Mutating a minibinder against a restriction endonuclease from Bacillota

Target sequence: MKYKELSLGELVSFVSKGIPPKYTEIKTKDSIVVLNQKTNRNFQIDYSLSRLNDLTKKKVPKDKILIDNDILINSTGVGTAGRIAQLVKVPELTTVDGHMIIVRPDVEKIDPLYLGYALKAQQAKIEGLQEGSTGQTELNRQRLLKDIIVRFPESRRLQQKISKLFFFLDEKIENNKKINHHLVA

Starting binder sequence: MSDDKKSFEDEDEEDKDLKKKASKALREFLDAFRKADKGGDDKSDEKARKRMFRFFDFFVEFLDR

The predicted pose of the binder on its target:
């Protein structure tokens, strides 16, 4: 079995902070969901905590509109910087604000779900990449891309078997309040 | 102690140690999972996920050997 080690920067197709939003309280055809650092909890995104951006006042670059398997890492926030979640399925048109980093897996290099679990397994190391003065910490994105090393099997098939196993376990944890028998992996 | 003999014994000991660590990580995850299944609050869910991710690291390394 052959394994590879590459930096995170070698395994992503897009990395950027989000937008500076222009908030609206009214959901319309001219709004987009915007996530911030508060939505990233327990390795999950809680959309009930999300806000809306008014697209008539602030347009969103196409590459900052989330796609399936995007990994979201909190860039700022005392006690929240370095938190990681992955949107395996994006439920509606969504972007993030400047408190979050979009980390988009390069599907030609690695299984996107595998990359998500590999990064979550390194959350403590990623949290250690925070820099700044008292009361103002921010994740160092250059160190994130260079210093986080991902170890993975060369076989895409094995990557997928591993990630599907852990996705099944993760889904079981999510459904602890209510057993959902139709979500068998 | 010769390097050759030490190398053989160290490699075998490392394999047994890794298997023991992977088994322990799995057990700790399953225990945390059962507690989260009973309680179902955010704190117990987060603990179960952290244990699962620790198991991920050992499991991947174990498969490599």
């Amino acid at each position: 079995m052959k394994y590879k080690e590459l930096s995170l920067g070698e395994l992503v197709s897009f990395v950027s902070k989000g937008i500076p939003p222009k908030y609206t309280e009214i959901k319309t055809k001219d709004s987009i969901v915007v996530l911030n650092q508060k939505t990233n909890r327990n390795f999950q995104i809680d959309y009930s905590l999300s806000r809306l951006n008014d697209l008539t006042k602030k347009k969103v670059p196409k590459d900052k509109i989330l796609i399936d398997n995007d990994i979201l890492i909190n860039s700022t926030g005392v006690g929240t910087a370095g938190r990681i979640a992955q949107l395996v399925k994006v439920p509606e048109l969504t972007t993030v604000d400047g408190h979050m980093i979009i980390v988009r897996p390069d599907v030609e290099k690695i299984d996107p779900l595998y990359l998500g679990y590999a990064l979550k397994a390194q959350q403590a190391k990623i949290e250690g990449l925070q820099e700044g003065s008292t009361g103002q910490t921010e994740l160092n994105r250059q160190r994130l891309l260079k210093d986080i090393i991902v170890r993975f099997p060369e076989s895409r098939r094995l990557q997928q078997k591993i990630s599907k196993l852990f996705f099944f376990l993760d889904e079981k944890i999510e459904n602890n309040k209510k057993i959902n028998h139709h979500l068998v992996a | 102690m010769s390097d050759d003999k030490k190398s053989f014994e160290d490699e075998d000991e490392e394999d047994k140690d890794l298997k023991k660590k992977a088994s322990k990580a799995l057990r700790e995850f399953l225990d945390a999972f059962r507690k989260a299944d009973k309680g179902g609050d955010d704190k117990s869910d987060e603990k179960a996920r952290k244990r699962m991710f620790r198991f991920f690291d050992f499991f991947v390394e174990f498969l490599d050997r």

All structures and binding effects described here were predicted by computation, and none was measured experimentally.

The first design combined F33Y and F53L. In the binder's first helix, F33 lay against target K172 and I173; in its second, F53 touched target F43, Y117, K120 and A121. For binding to the target, the pair was predicted to be beneficial, and this design became the current lead. Y33 kept its packing and added a hydrogen bond to target N176, while L53 gave up only Y117. The new hydroxyl may have helped, but the two effects could not be separated.

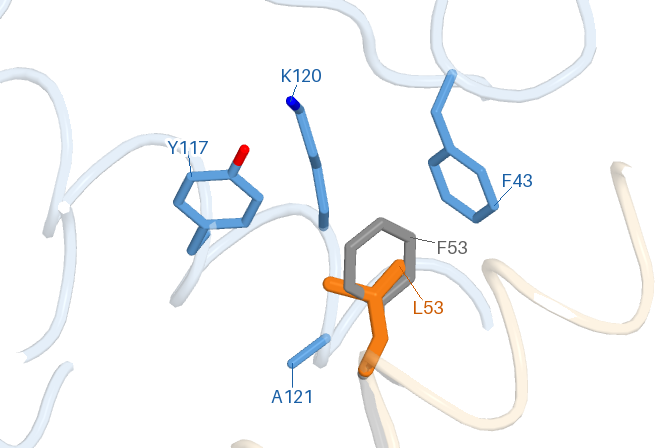
F53L beside target F43, Y117, K120 and A121, with the old side chain in gray, the new one in orange and target residues in blue. Dashes in these pictures mark polar contacts in a single prediction; the description keeps to bonds found in a majority of the models.

R49L and F59W both altered the second helix. R49 formed salt bridges with target D170 and E174 and packed against F43, Q44 and I173, while F59 rested on target L165 and F166. The variant's affinity was estimated to be far lower than the current lead's, and no reliable bound structure emerged. Leucine cannot pair with carboxylates, and tryptophan may have been too bulky for its site.

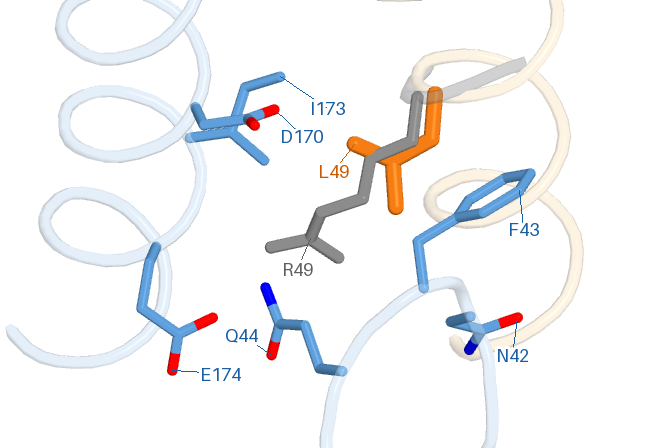
R49L near target F43, Q44, D170, I173 and E174.

Y33F and L53F restored the original phenylalanines, alongside F55R and D64L. F55 had packed on target F166, and D64 had touched target Y3 and formed a salt bridge with R151. Predicted binding after these mutations was much worse than that of the current lead. The binder shifted, F33 held only target I173, and R55 scarcely reached F166. L64 gained packing on target M1 and P153 but lost the salt bridge. Placing a charge beside a hydrophobic ring was one plausible cost among several.

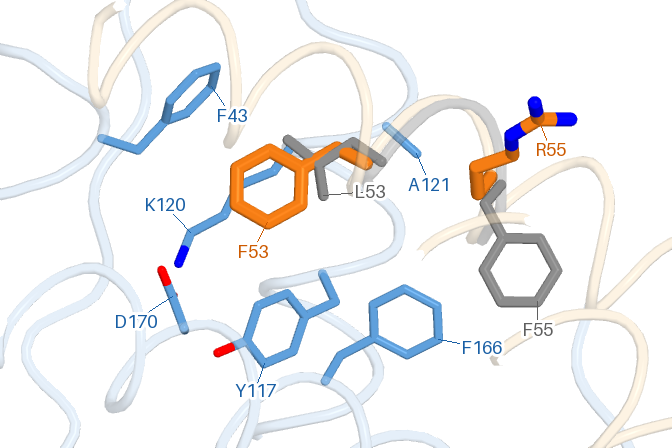
L53F and F55R with target F43, Y117, K120, A121, F166 and D170.

A48K and F55Y enlarged two second-helix residues that touched target I173 and F166, respectively. In the model, the combination was very harmful to binding. K48 still met I173, but the binder moved, Y55 only grazed F166, and Y33 lost target K172 and I173. These nonpolar contacts probably left little room for larger, more polar side chains.

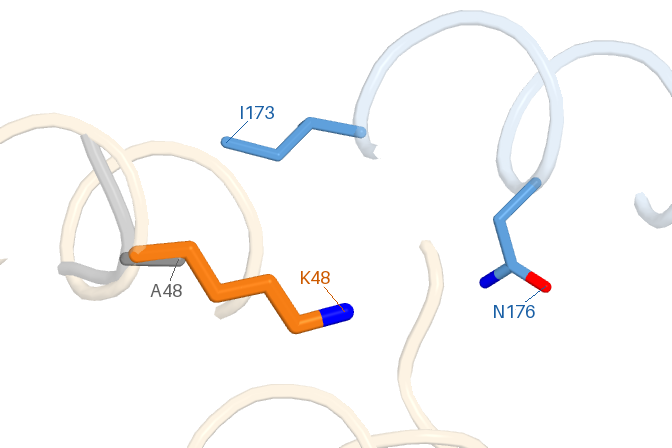
A48K beside target I173 and N176.

Another design introduced E46I, F56H, V60E and E61N along the second helix. E46 touched target N42, V60 touched Y3, and E61 brushed R151. F56 nestled among target Y114, Y117, A118, A121, I162 and F166. Affinity was estimated to fall far below the current lead's, and the binder could not be placed with confidence. Putting polar histidine into that hydrophobic pocket was a likely cause, though it was not tested alone.

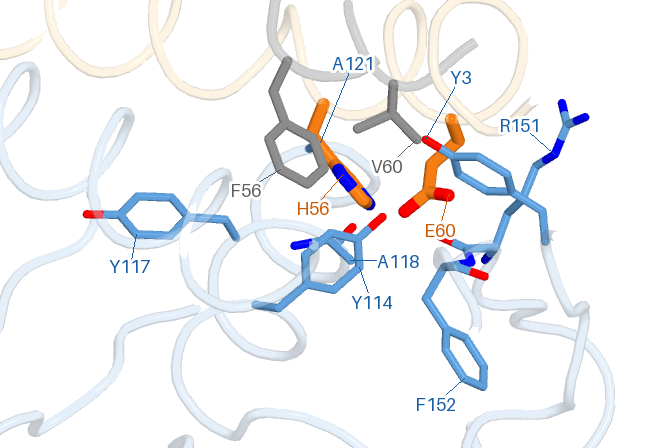
F56H and V60E, overlaid on the earlier design's pose, with target Y3, Y114, Y117, A118, A121 and R151.

D64S was made alone, changing the residue near the binder's C-terminus that packed on target Y3 and paired with R151. Computed binding was better than that of the current lead, which this design replaced. S64 kept both neighbors and exchanged the salt bridge for a hydrogen bond, while Y33 lost its hydrogen bond to target N176. The contacts did not explain the gain, although a salt bridge at an interface edge can be worth little once the cost of shedding water is paid.

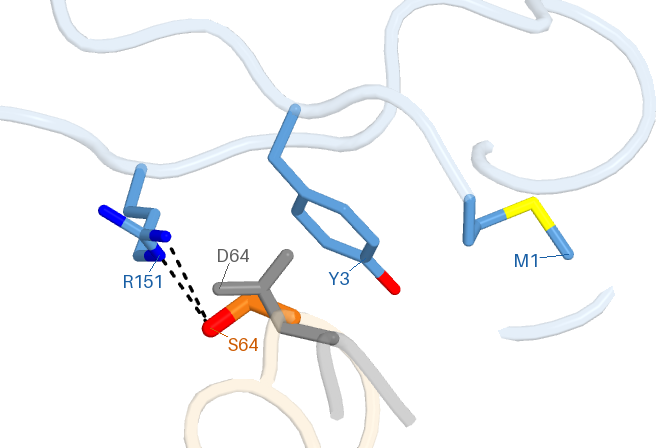
D64S beside target M1, Y3 and R151.

L26I and M52L were paired next. L26, in the first helix, had no stable contact with the target, whereas M52, in the second, touched target Y117, F166, L169 and D170. The pair was predicted to be harmful to binding. I26 stayed clear of the target, L52 lost Y117, and F59 gained target I162. Either the shorter reach of leucine or isoleucine's weaker preference for helices could have been responsible.

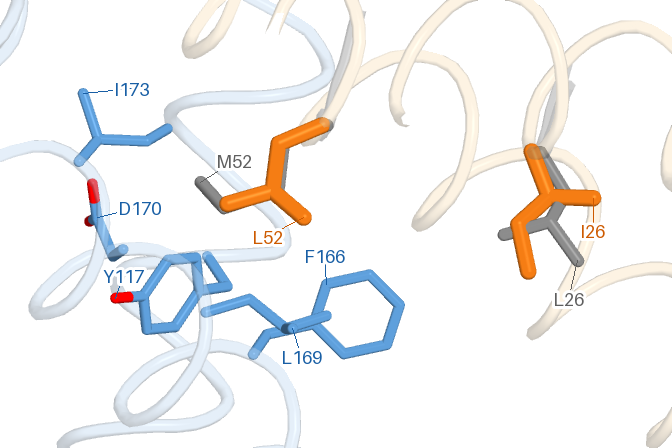
M52L and L26I, with target Y117, F166, L169, D170 and I173.

M52L appeared again with A36N, D45E and D57Q. A36 lightly touched target N176 and N180, D45 packed on I173 and K177, and D57 grazed A121. This variant's affinity was estimated to be higher, making it the current lead. N36 hydrogen-bonded to target N176, and E45 formed a salt bridge with K177 despite lying near the like-charged E174; binder D42 lost its own bridge to K177. Q57 remained peripheral. L52 again lacked target Y117, but L53 now reached it. The new polar contacts may have driven the gain, and leucine at 52 was evidently tolerable in this setting.

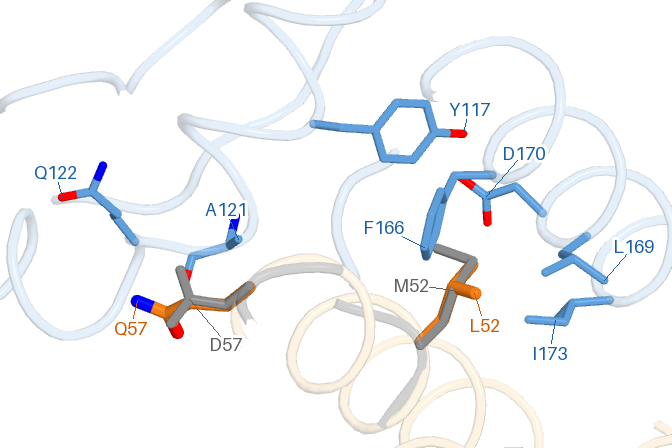
M52L and D57Q with target Y117, A121, Q122, F166, L169 and D170.

L26I and L30R changed two first-helix leucines, neither in steady contact with the target. Modelled binding was much worse than that of the current lead. I26 now packed on target L165 and L169, R30 made no lasting contact, and F56 lost target A121. Arginine may have disturbed the packing between the binder's own helices. Both designs containing I26 had fared worse, although neither isolated it.

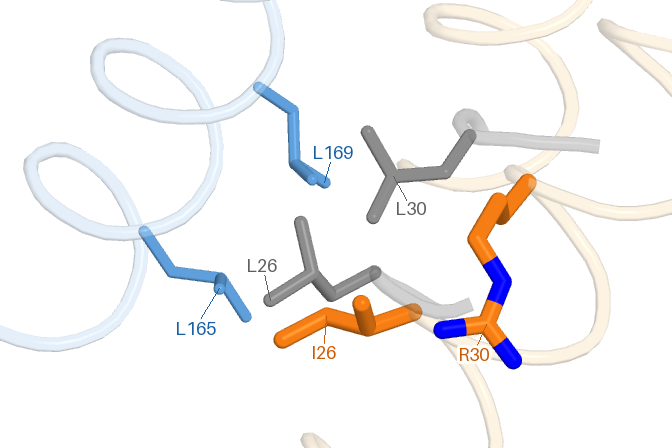
L26I and L30R, with the old binder overlaid on the new pose, near target L165 and L169.

K20R and R34I also changed first-helix residues that made no sustained contact with the target. For binding, the predicted effect was harmful. Neither new side chain engaged the target. Elsewhere, R49 lost target I173 while a few other contacts formed, which offered no clear explanation.

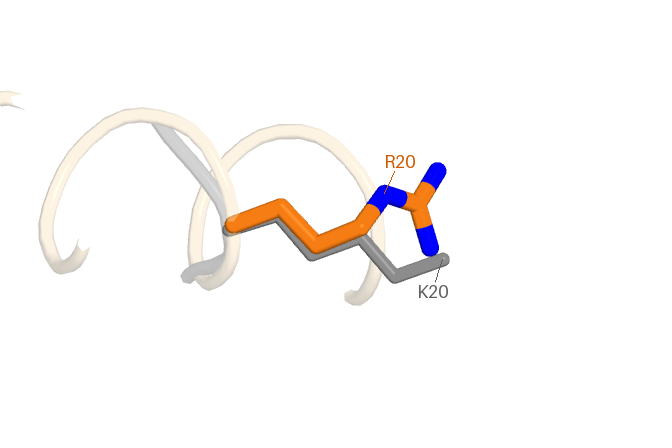
K20R, with no target residue close enough to be drawn.

D41N altered a loop residue with no regular target contact, and A48G removed the methyl group that lay on target I173. The estimated affinity was far below the current lead's. G48 hardly reached I173, N36 lost its hold on target N176, and Y33 lost K172. Glycine probably cost both packing and helix stability. Together with the lysine variant, this suggested that position 48 suited a small, helix-forming side chain.

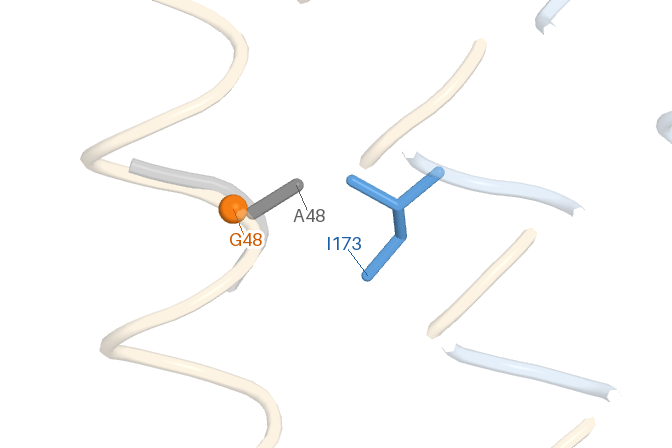
A48G beside target I173.

L52F and L53Q changed adjacent leucines in the second helix. L52 touched target F166, L169 and D170, and L53 touched F43, Y117, K120 and A121. Binding after these mutations was predicted to be much worse than the current lead's, with no dependable model of the complex. A rigid ring may have crowded the first site, and an amide may have suited the largely nonpolar second site poorly.

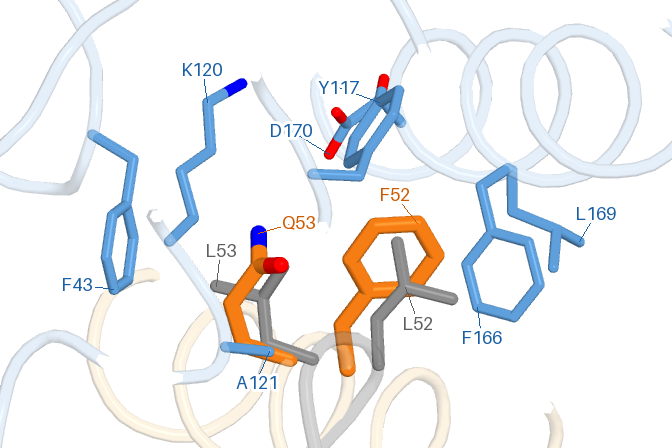
L52F and L53Q with target F43, Y117, K120, A121, F166, L169 and D170.

E14I, G40E, F59L and S64A were spread across the binder. E14 had no stable target contact, and the loop residue G40 brushed target N176 and K177. In the current lead, F59 packed on target I162 and F166, and S64 on Y3 alone. The set was computed to be harmful to binding. I14 and E40 did not engage the target, A64 touched Y3 and R151, and L59 kept only F166. Reduced hydrophobic coverage at 59, or loss of glycine's flexibility in the loop, could have accounted for the decline.

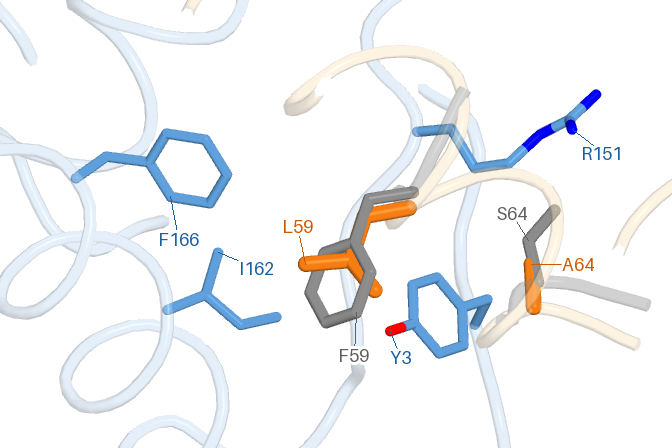
S64A and F59L with target Y3, R151, I162 and F166.

Y33R, K38R, L52K and F55L were then combined. Y33 packed on target K172, I173 and N176, K38 made no steady contact, and L52 and F55 shared target F166. Affinity was estimated to be far lower than the current lead's, and no binding arrangement was predicted reliably. Lysine at 52 would have brought a charge against target F166 and L169, and arginine at 33 may have been repelled by K172.

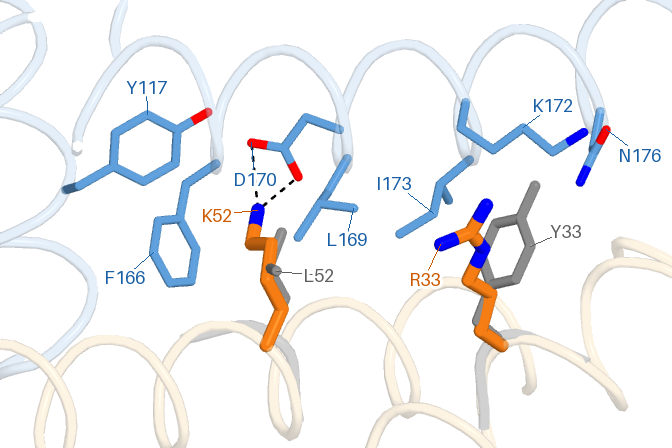
L52K and Y33R with target Y117, F166, L169, D170, K172, I173 and N176.

Y33Q, A48K, L52Y and F59H replaced two residues touching target I173 (Y33 and A48) and two touching F166 (L52 and F59). Predicted binding was much worse than that of the current lead, and the binder's placement was uncertain. Each mutation added polarity against a hydrophobic surface, so several may have contributed.

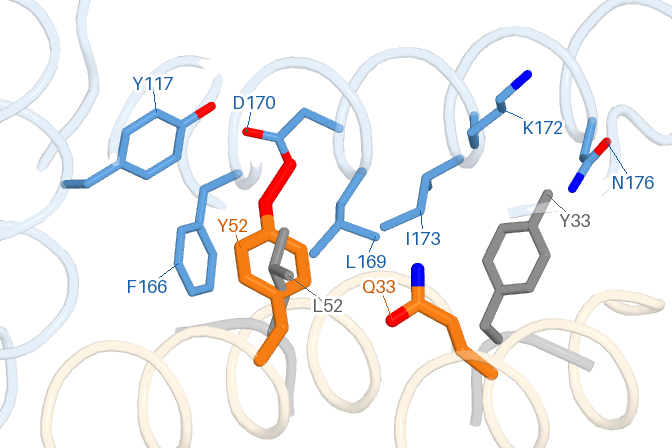
L52Y and Y33Q with target Y117, F166, L169, D170, K172, I173 and N176.

N36Q, E46H, R49Y and L52W were introduced together. N36 hydrogen-bonded to target N176, E46 touched N42, R49 paired with D170 and E174, and L52 lay on F166, L169 and D170. These mutations were predicted to be very harmful to binding. H46 hydrogen-bonded to target N42, Y49 to K120 and D170, and W52 to D170. However, both salt bridges from position 49 vanished, Q36 lost N176, and F29 and A48 lost target L169 and I173, respectively. The new hydrogen bonds apparently could not repay those losses.

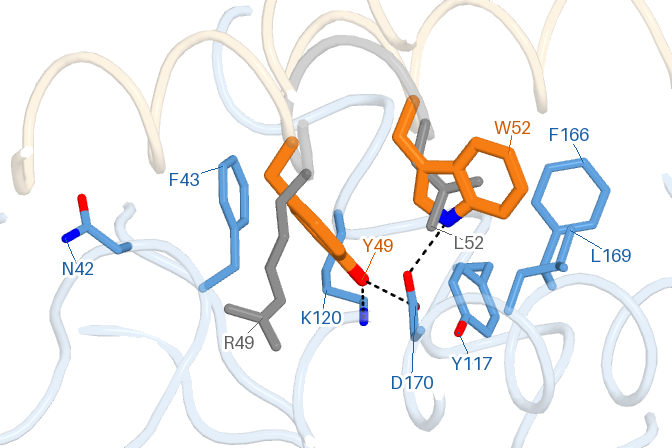
R49Y and L52W with target N42, F43, Y117, K120, F166, L169 and D170.

The best design overall carried F33Y, A36N, D45E, M52L, F53L, D57Q and D64S. Its interface was modelled with confidence, and its predicted binding was far better than that of the starting binder.

Its sequence: MSDDKKSFEDEDEEDKDLKKKASKALREFLDAYRKNDKGGDDKSEEKARKRLLRFFQFFVEFLSR

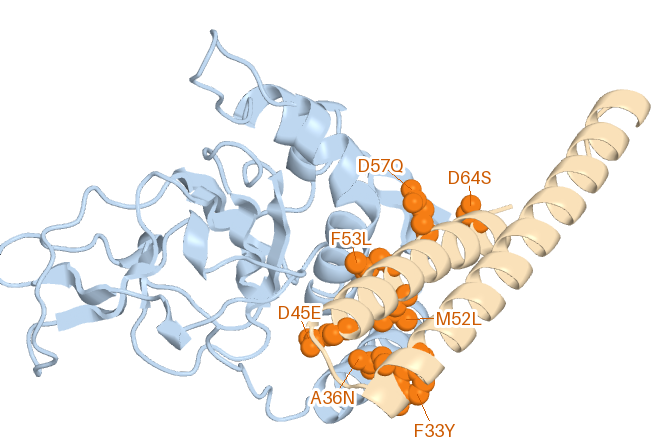
The whole final complex, with the target in pale blue, the binder in pale orange and side chains that differ from the start as orange spheres.

The predictions favor a hydrophobic face on the binder's second helix, though most positions were changed only in combination. Phenylalanine at 56 fills the pocket around target Y114, Y117 and I162, while phenylalanines at 55 and 59 cover target F166. Leucine suits 53, and 52 favors an aliphatic side chain such as leucine or methionine. Alanine at 48 fits closely against target I173. Around this core, the favored residues are arginine at 49 for target D170 and E174, glutamate at 45 for K177, tyrosine at 33 and asparagine at 36 near N176, and serine at 64 beside Y3.

The predictions argue against polar or charged groups on the hydrophobic face, aromatic rings at 52, lysine or glycine at 48, and loss of the positive charge at 49. They also advise care with residues outside the interface, since designs that changed only such positions still lost predicted affinity.